Side-chain edits to a nanobody against an Asgard Sm domain-containing protein

Target, an Sm domain-containing protein from the Asgard group: MSMSSIPVNSLRKALNKQVIIRLKDNVRYKGKLVSFDQNMNVWLRESTEIIEDEEVASYGDIFVRGNNILFVQVNIEDYPA

Starting nanobody, numbered sequentially: QVQLQESGGGLVQAGGSLRLSCAASGRTISSYLMGWFRKAPGKEREFVAAIVASSGSTYYADSVKGRFAFSRDNAKNTVYLQMNSLKPEDTAVYYCVAADMSGAVIPFSRPSNYWGQGTQVTVSS

Predicted structure:
Amino acid sequence: MSMSSIPVNSLRKALNKQVIIRLKDNVRYKGKLVSFDQNMNVWLRESTEIIEDEEVASYGDIFVRGNNILFVQVNIEDYPA
Amino acid sequence: QVQLQESGGGLVQAGGSLRLSCAASGRTISSYLMGWFRKAPGKEREFVAAIVASSGSTYYADSVKGRFAFSRDNAKNTVYLQMNSLKPEDTAVYYCVAADMSGAVIPFSRPSNYWGQGTQVTVSS
């Protein structure tokens, strides 16, 4: 069902918090999790693209399709980006 | 190609309500991410609200959350923005946008998105 390594309950707890989304092509996006749906589509606010551990571009509000997500990192305020 | 036509703008007193419509033609909106942006004099164009037309899932800018409601009617190929409790700072030209949901990440400002011509909303104090 989900392509994410994170259970739905953990994602719900991450609402309005910073998350990092890794896509299947290994590009990562960091942003505030505003919403998600049962297909793991997610809406990020104030997003930045991360390449090789560096924030390289700001994209603002973005919609990320669930079928392209490899996993979602939650609780990132306790870890480096 | 998708053509978007906004309507429903006008002059309203603070505290009042308006309902914007955005009628689409050329293609159905059911596979698009639909949005509203606004441009006020002296300010950058800013995101207002978005809806995934297929599911009805919505997202709002903090400045309008709780006051604006975004909805769609796929059968009429139209989306609506119900604007309640309007404030003078809501005065702007409101633009409808359609974003093709191809690709993993869909930024609202990418060049390939389709934009309407805008409708003026003026809120007097």

All structures and outcomes described here are predictions from a structural model, plausible but untested by experiment.

Round 1. Tyr59Lys, Ala104Ile and Phe108Trp were applied to the starting nanobody, the first reference. Tyr59 (CDR2) rested on target Trp43. In CDR3, Ala104 made a backbone hydrogen bond with target Arg65 and touched Asn68, while Phe108 lay against target Asp61. The variant was predicted to bind much worse. It could not be placed reliably, and no single edit could be blamed.

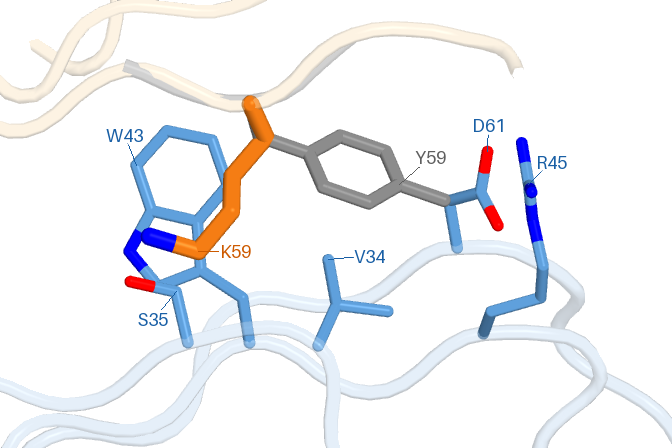
Tyr59Lys near target Trp43 and Arg45, overlaid on the reference pose, with the old side chain gray, the new one orange and target residues blue. Throughout, dashed lines are the polar contacts of just the one model drawn; the discussion ignores those that don't recur across predictions.

Round 2. Leu33Tyr, Ser57Glu and Ala104Thr altered one residue in each CDR. Leu33 leaned on target Phe63, Ser57 grazed target Asp37, and Ala104 adjoined target Arg65 and Asn68. A much weaker binder was expected. No dependable pose emerged, although charge repulsion between Glu57 and target Asp37 may have contributed.

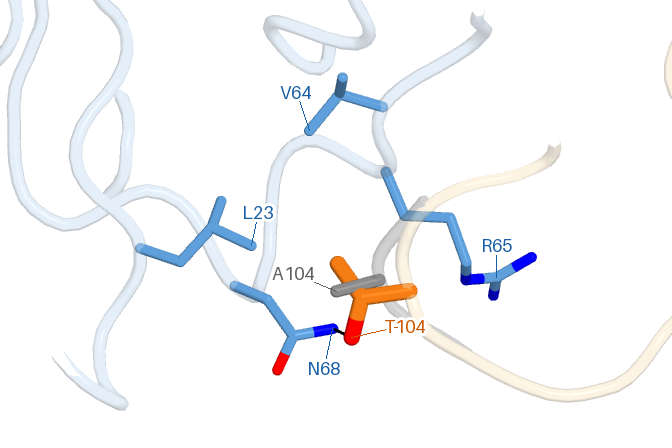
Ala104Thr near target Arg65 and Asn68.

Round 3. Ser57Leu, Tyr59Leu and Pro107Phe replaced residues beside target Asp37, Trp43 and Ile62, respectively. Predicted binding was essentially unchanged, and the reference was kept. Leu57 settled against target Asp37, Leu59 reached target Ser35, Phe36, Trp43 and Phe63, and Phe107 covered target Tyr59 and Ile62. This wider contact brought no net advantage.

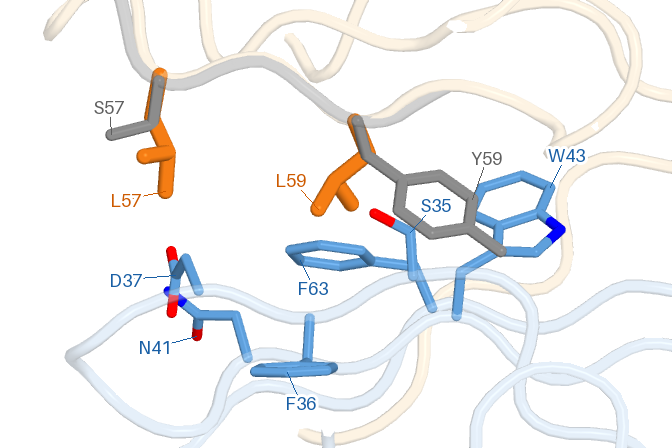
Tyr59Leu and Ser57Leu near target Asp37, Trp43 and Phe63, with the reference overlaid on the new pose.

Round 4. Ser57Asn and Ala104Gly were combined with Ile106Val. Ile106 (CDR3) had paired its backbone with target Phe63 and lain against both Phe63 and Arg65. This combination was predicted to bind worse. Asn57 hydrogen-bonded to target Asp37 and the backbone bonds survived, but Gly104 lost target Asn68 and Val106 lost Arg65. The shorter side chains may have given up useful packing.

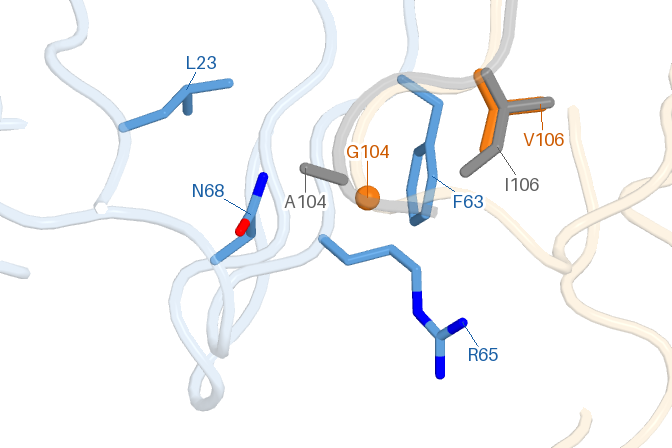
Ala104Gly and Ile106Val near target Phe63, Arg65 and Asn68.

Round 5. The edits were Ser54Asp, Pro107Ile and Phe108Leu. Ser54 (CDR2) had no stable partner, whereas Pro107 and Phe108 touched target Ile62 and Asp61. The variant was expected to be a stronger binder and became the reference. Ile107 lay on target Tyr59 and binder Ser57 gained a hydrogen bond to target Asp37, but neither Asp54 nor Leu108 made a lasting contact. The source of the gain was unclear.

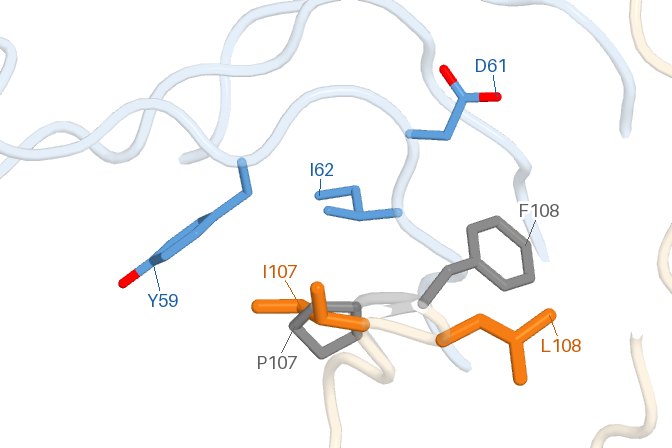
Pro107Ile and Phe108Leu near target Tyr59, Asp61 and Ile62.

Round 6. Val52Thr and Tyr59His were introduced with the reversion Leu108Phe. Val52 (CDR2) touched target Phe63, binder Tyr59 lay across target Ser35, Trp43 and Phe63, and Leu108 had no steady partner. Better binding was predicted, and all three edits were carried forward. Thr52 stayed on target Phe63, while His59 hydrogen-bonded to target Ser35 and Asp37. Phe108 contacted target Trp43, Asp61, Ile62 and Phe63, pairing its backbone with Asp61. Framework Phe37 and Phe47 also gained target contacts. Together these probably outweighed the losses, which included a salt bridge from binder Asp62 to target Arg45.

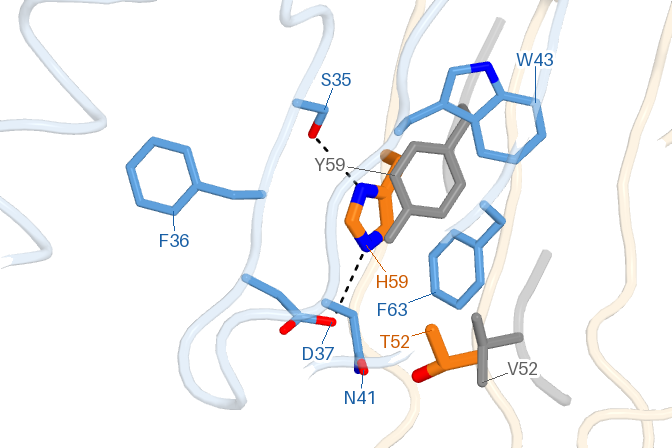
Tyr59His and Val52Thr near target Ser35, Asp37 and Phe63.

Round 7. Ser55Asp alone changed a CDR2 residue that only brushed target Asn39. The resulting nanobody was predicted to bind better and replaced the reference. Asp55 hydrogen-bonded to target Gln38 and Asn39, probably because its carboxylate reached farther than serine and readily accepted hydrogen bonds from this amide-rich loop.

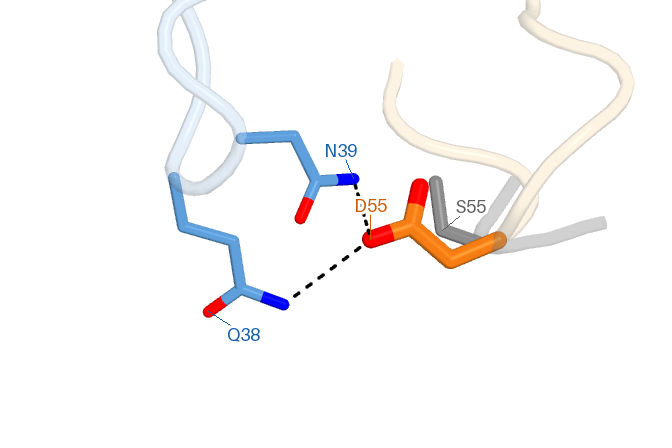
Ser55Asp beside target Gln38 and Asn39.

Round 8. Ala104Leu, Phe108Tyr and Arg110Asp all fell in CDR3. Ala104 bordered target Arg65 and Asn68, Phe108 sat against target Trp43 and residues 61–63, and Arg110 skimmed target Tyr59. The variant was expected to be a far weaker binder. It adopted a different pose, with Leu104 on target Met40, Tyr108 at Ser10 and Val74, and Asp110 on Tyr79, suggesting that the altered loop no longer suited its original site.

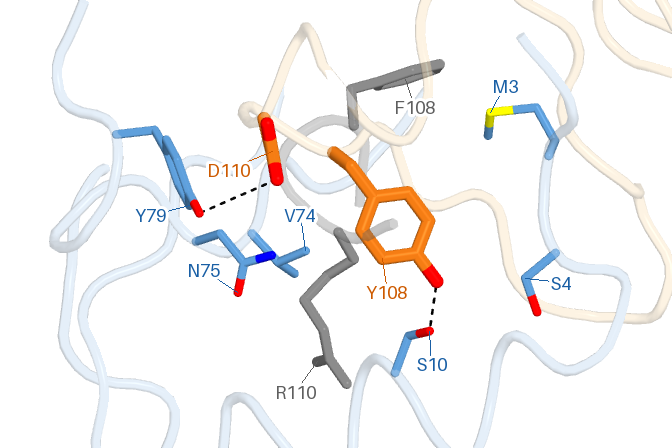
Phe108Tyr and Arg110Asp near target Ser10, Val74 and Tyr79, with the reference overlaid on the new pose.

Round 9. Asp54Ser restored the starting residue at a position that now hydrogen-bonded to target Asn39 and Asn41. This single edit was predicted to make binding much worse. Ser54 scarcely reached Asn39, and binder Phe37, His59 and Met101 each lost a contact. The carboxylate therefore appeared to anchor CDR2, a role not evident in round 5.

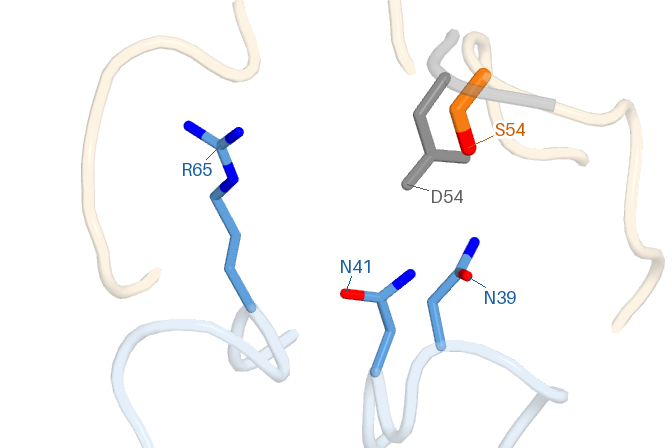
Asp54Ser near target Asn39, Asn41 and Arg65.

Round 10. Asp54Ala was joined by Ile107Trp and Phe108Ile. Asp54 bonded to the two target asparagines, Ile107 rested on target Tyr59 and Ile62, and Phe108 adjoined target Trp43. The model pointed to a much weaker binder. Trp107 added a hydrogen bond to the target Tyr59 backbone, but Ala54 lost its partners and Ile108 no longer packed against target Asp61 or Ile62. Removing the carboxylate and the ring probably both mattered.

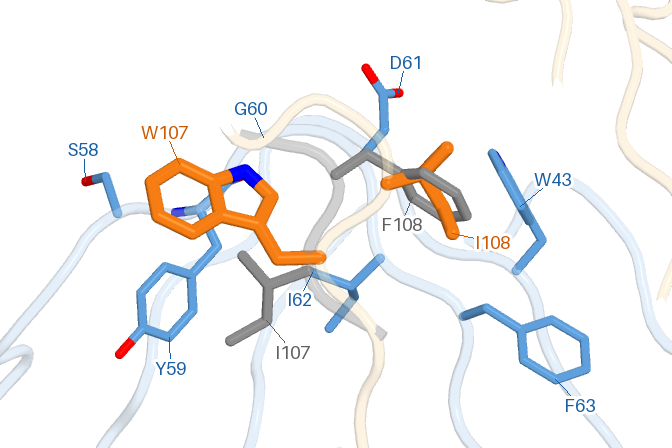
Phe108Ile and Ile107Trp near target Trp43, Tyr59 and Phe63.

Round 11. Ser102Gly, Phe108Asn and Arg110Ser were tested in CDR3. Ser102 and Arg110 made glancing contact with target Arg65 and Tyr59, whereas Phe108 was extensively engaged. Far worse binding was predicted. The pose was uncertain, but a small polar residue at 108 seemed a poor match for target Trp43 and Phe63.

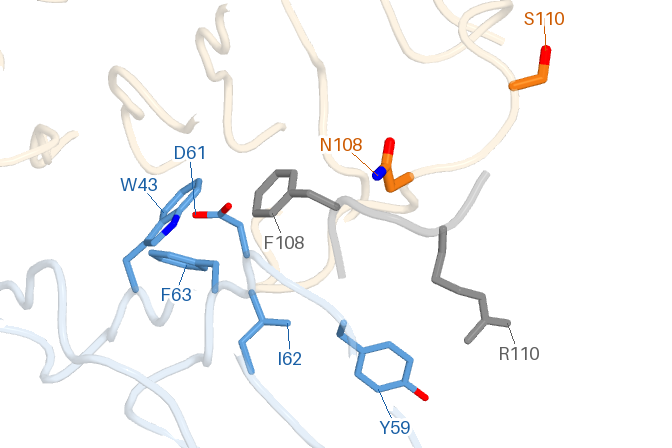
Phe108Asn and Arg110Ser near target Trp43, Tyr59 and Phe63, overlaid on the reference pose.

Round 12. Leu33Ile and Ile106Glu replaced two residues lying on target Phe63, and Asp54Pro replaced the partner of target Asn39 and Asn41. The nanobody was expected to be a much weaker binder. No reliable complex was obtained. Loss of Asp54 and a new charge against the Phe63 ring were both plausible causes.

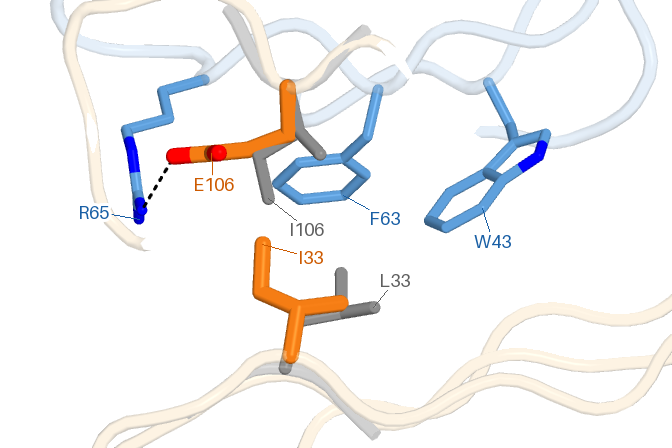
Ile106Glu and Leu33Ile near target Trp43, Phe63 and Arg65.

Round 13. Ser57Arg, Ala104Pro and Ile106Leu changed residues touching target Asp37, Asn68 and Phe63, respectively. This set was predicted to bind far worse. Pro104 and Leu106 preserved their predecessors' contacts, but Arg57 made only marginal ones. Binder Asp54 exchanged both hydrogen bonds for a salt bridge with target Arg65, and His59 lost its bond to target Ser35. The long arginine may have disturbed the CDR2 network.

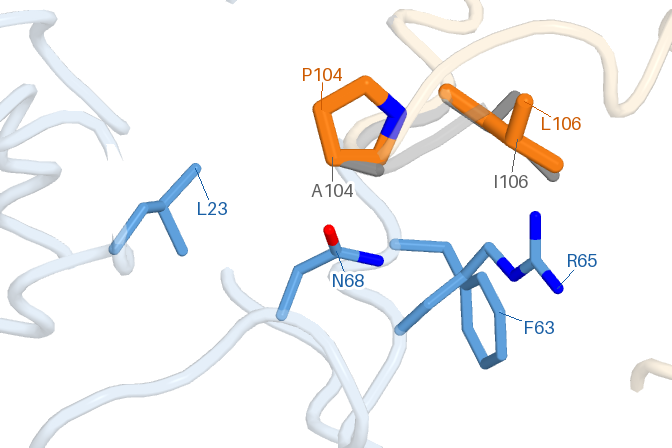
Ala104Pro and Ile106Leu near target Phe63, Arg65 and Asn68.

Round 14. Ala50Ile, Phe108Tyr and Ser109Gly were made together. Ala50 (CDR2) and Phe108 both touched target Trp43, and Ser109 hydrogen-bonded to the target Tyr59 backbone. A far weaker binder was again expected. Without a trustworthy pose, crowding around Trp43 remained only a possible explanation.

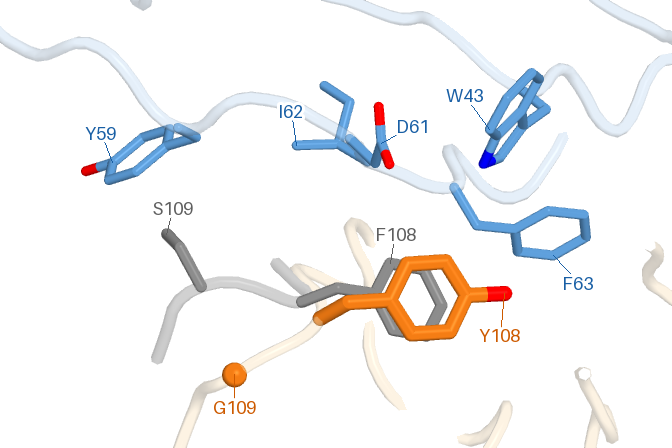
Phe108Tyr and Ser109Gly near target Trp43, Tyr59 and Asp61.

Round 15. Phe108Leu by itself replaced the ring lying against target Trp43 and residues 61–63. Binding was predicted to be much worse. Leu108 kept only Trp43, framework Phe37 and Phe47 lost contacts, and binder Asp55 came close to the like-charged target Asp37. The ring probably helped seat the framework. The same edit had accompanied a gain in round 5, but there it came with other edits and Phe108 had been less engaged.

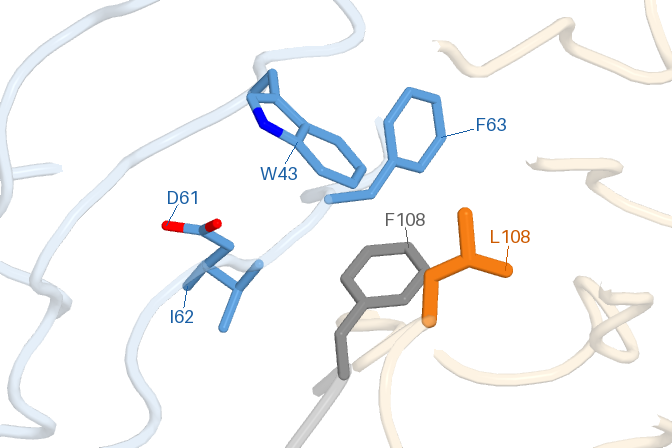
Phe108Leu near target Trp43, Asp61, Ile62 and Phe63.

Round 16. Asp54Ser, His59Tyr and Ala104Pro were combined. Asp54 bonded to target Asn39 and Asn41, His59 to Ser35 and Asp37, and Ala104 to the Arg65 backbone. The variant was expected to be a much weaker binder. Pro104 kept the alanine's contacts, and binder Tyr59 bonded to target Asp37 and Asn41, but Ser54 had no stable partner and Asp55 lost target Asn39. Given round 9, Asp54Ser alone could have explained the decline.

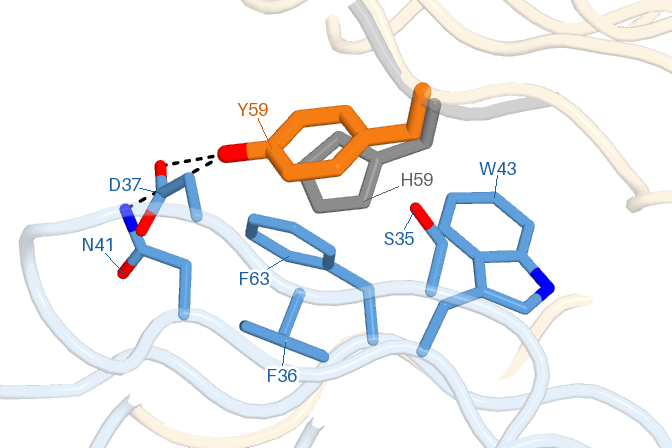
His59Tyr near target Ser35, Asp37 and Asn41.

The best design was that of round 7, predicted to bind far better than the starting nanobody. It carried Val52Thr, Ser54Asp, Ser55Asp, Tyr59His and Pro107Ile, with Phe108 restored.

Final nanobody: QVQLQESGGGLVQAGGSLRLSCAASGRTISSYLMGWFRKAPGKEREFVAAITADDGSTHYADSVKGRFAFSRDNAKNTVYLQMNSLKPEDTAVYYCVAADMSGAVIIFSRPSNYWGQGTQVTVSS

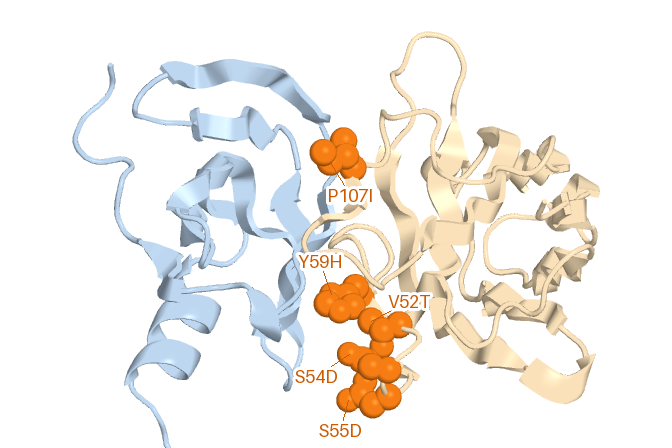
The final complex, with the target pale blue, the nanobody pale orange and side chains differing from the start as orange spheres.

Overall, the predictions favored a CDR3 that paired its backbone with target Asp61, Phe63 and Arg65 and presented hydrophobic residues at 105–108 to target Tyr29, Trp43, Tyr59 and Ile62 to Val64. Binder Leu33, Phe37, Phe47 and Ala50 completed the cover over target Trp43 and Phe63. In CDR2, they favored aspartates at 54 and 55 facing target Gln38, Asn39 and Asn41. Single edits supported Asp54, Asp55 and Phe108, whereas Thr52, Ile107 and His59, which bonded to target Ser35 and Asp37, were adopted only in combinations.

The clearest changes to avoid were removing the carboxylate at 54 and replacing phenylalanine at 108 in the final interface. Every variant that altered Ala104 or Ile106, or charged position 57, was also predicted to bind worse, although those edits were never tested alone.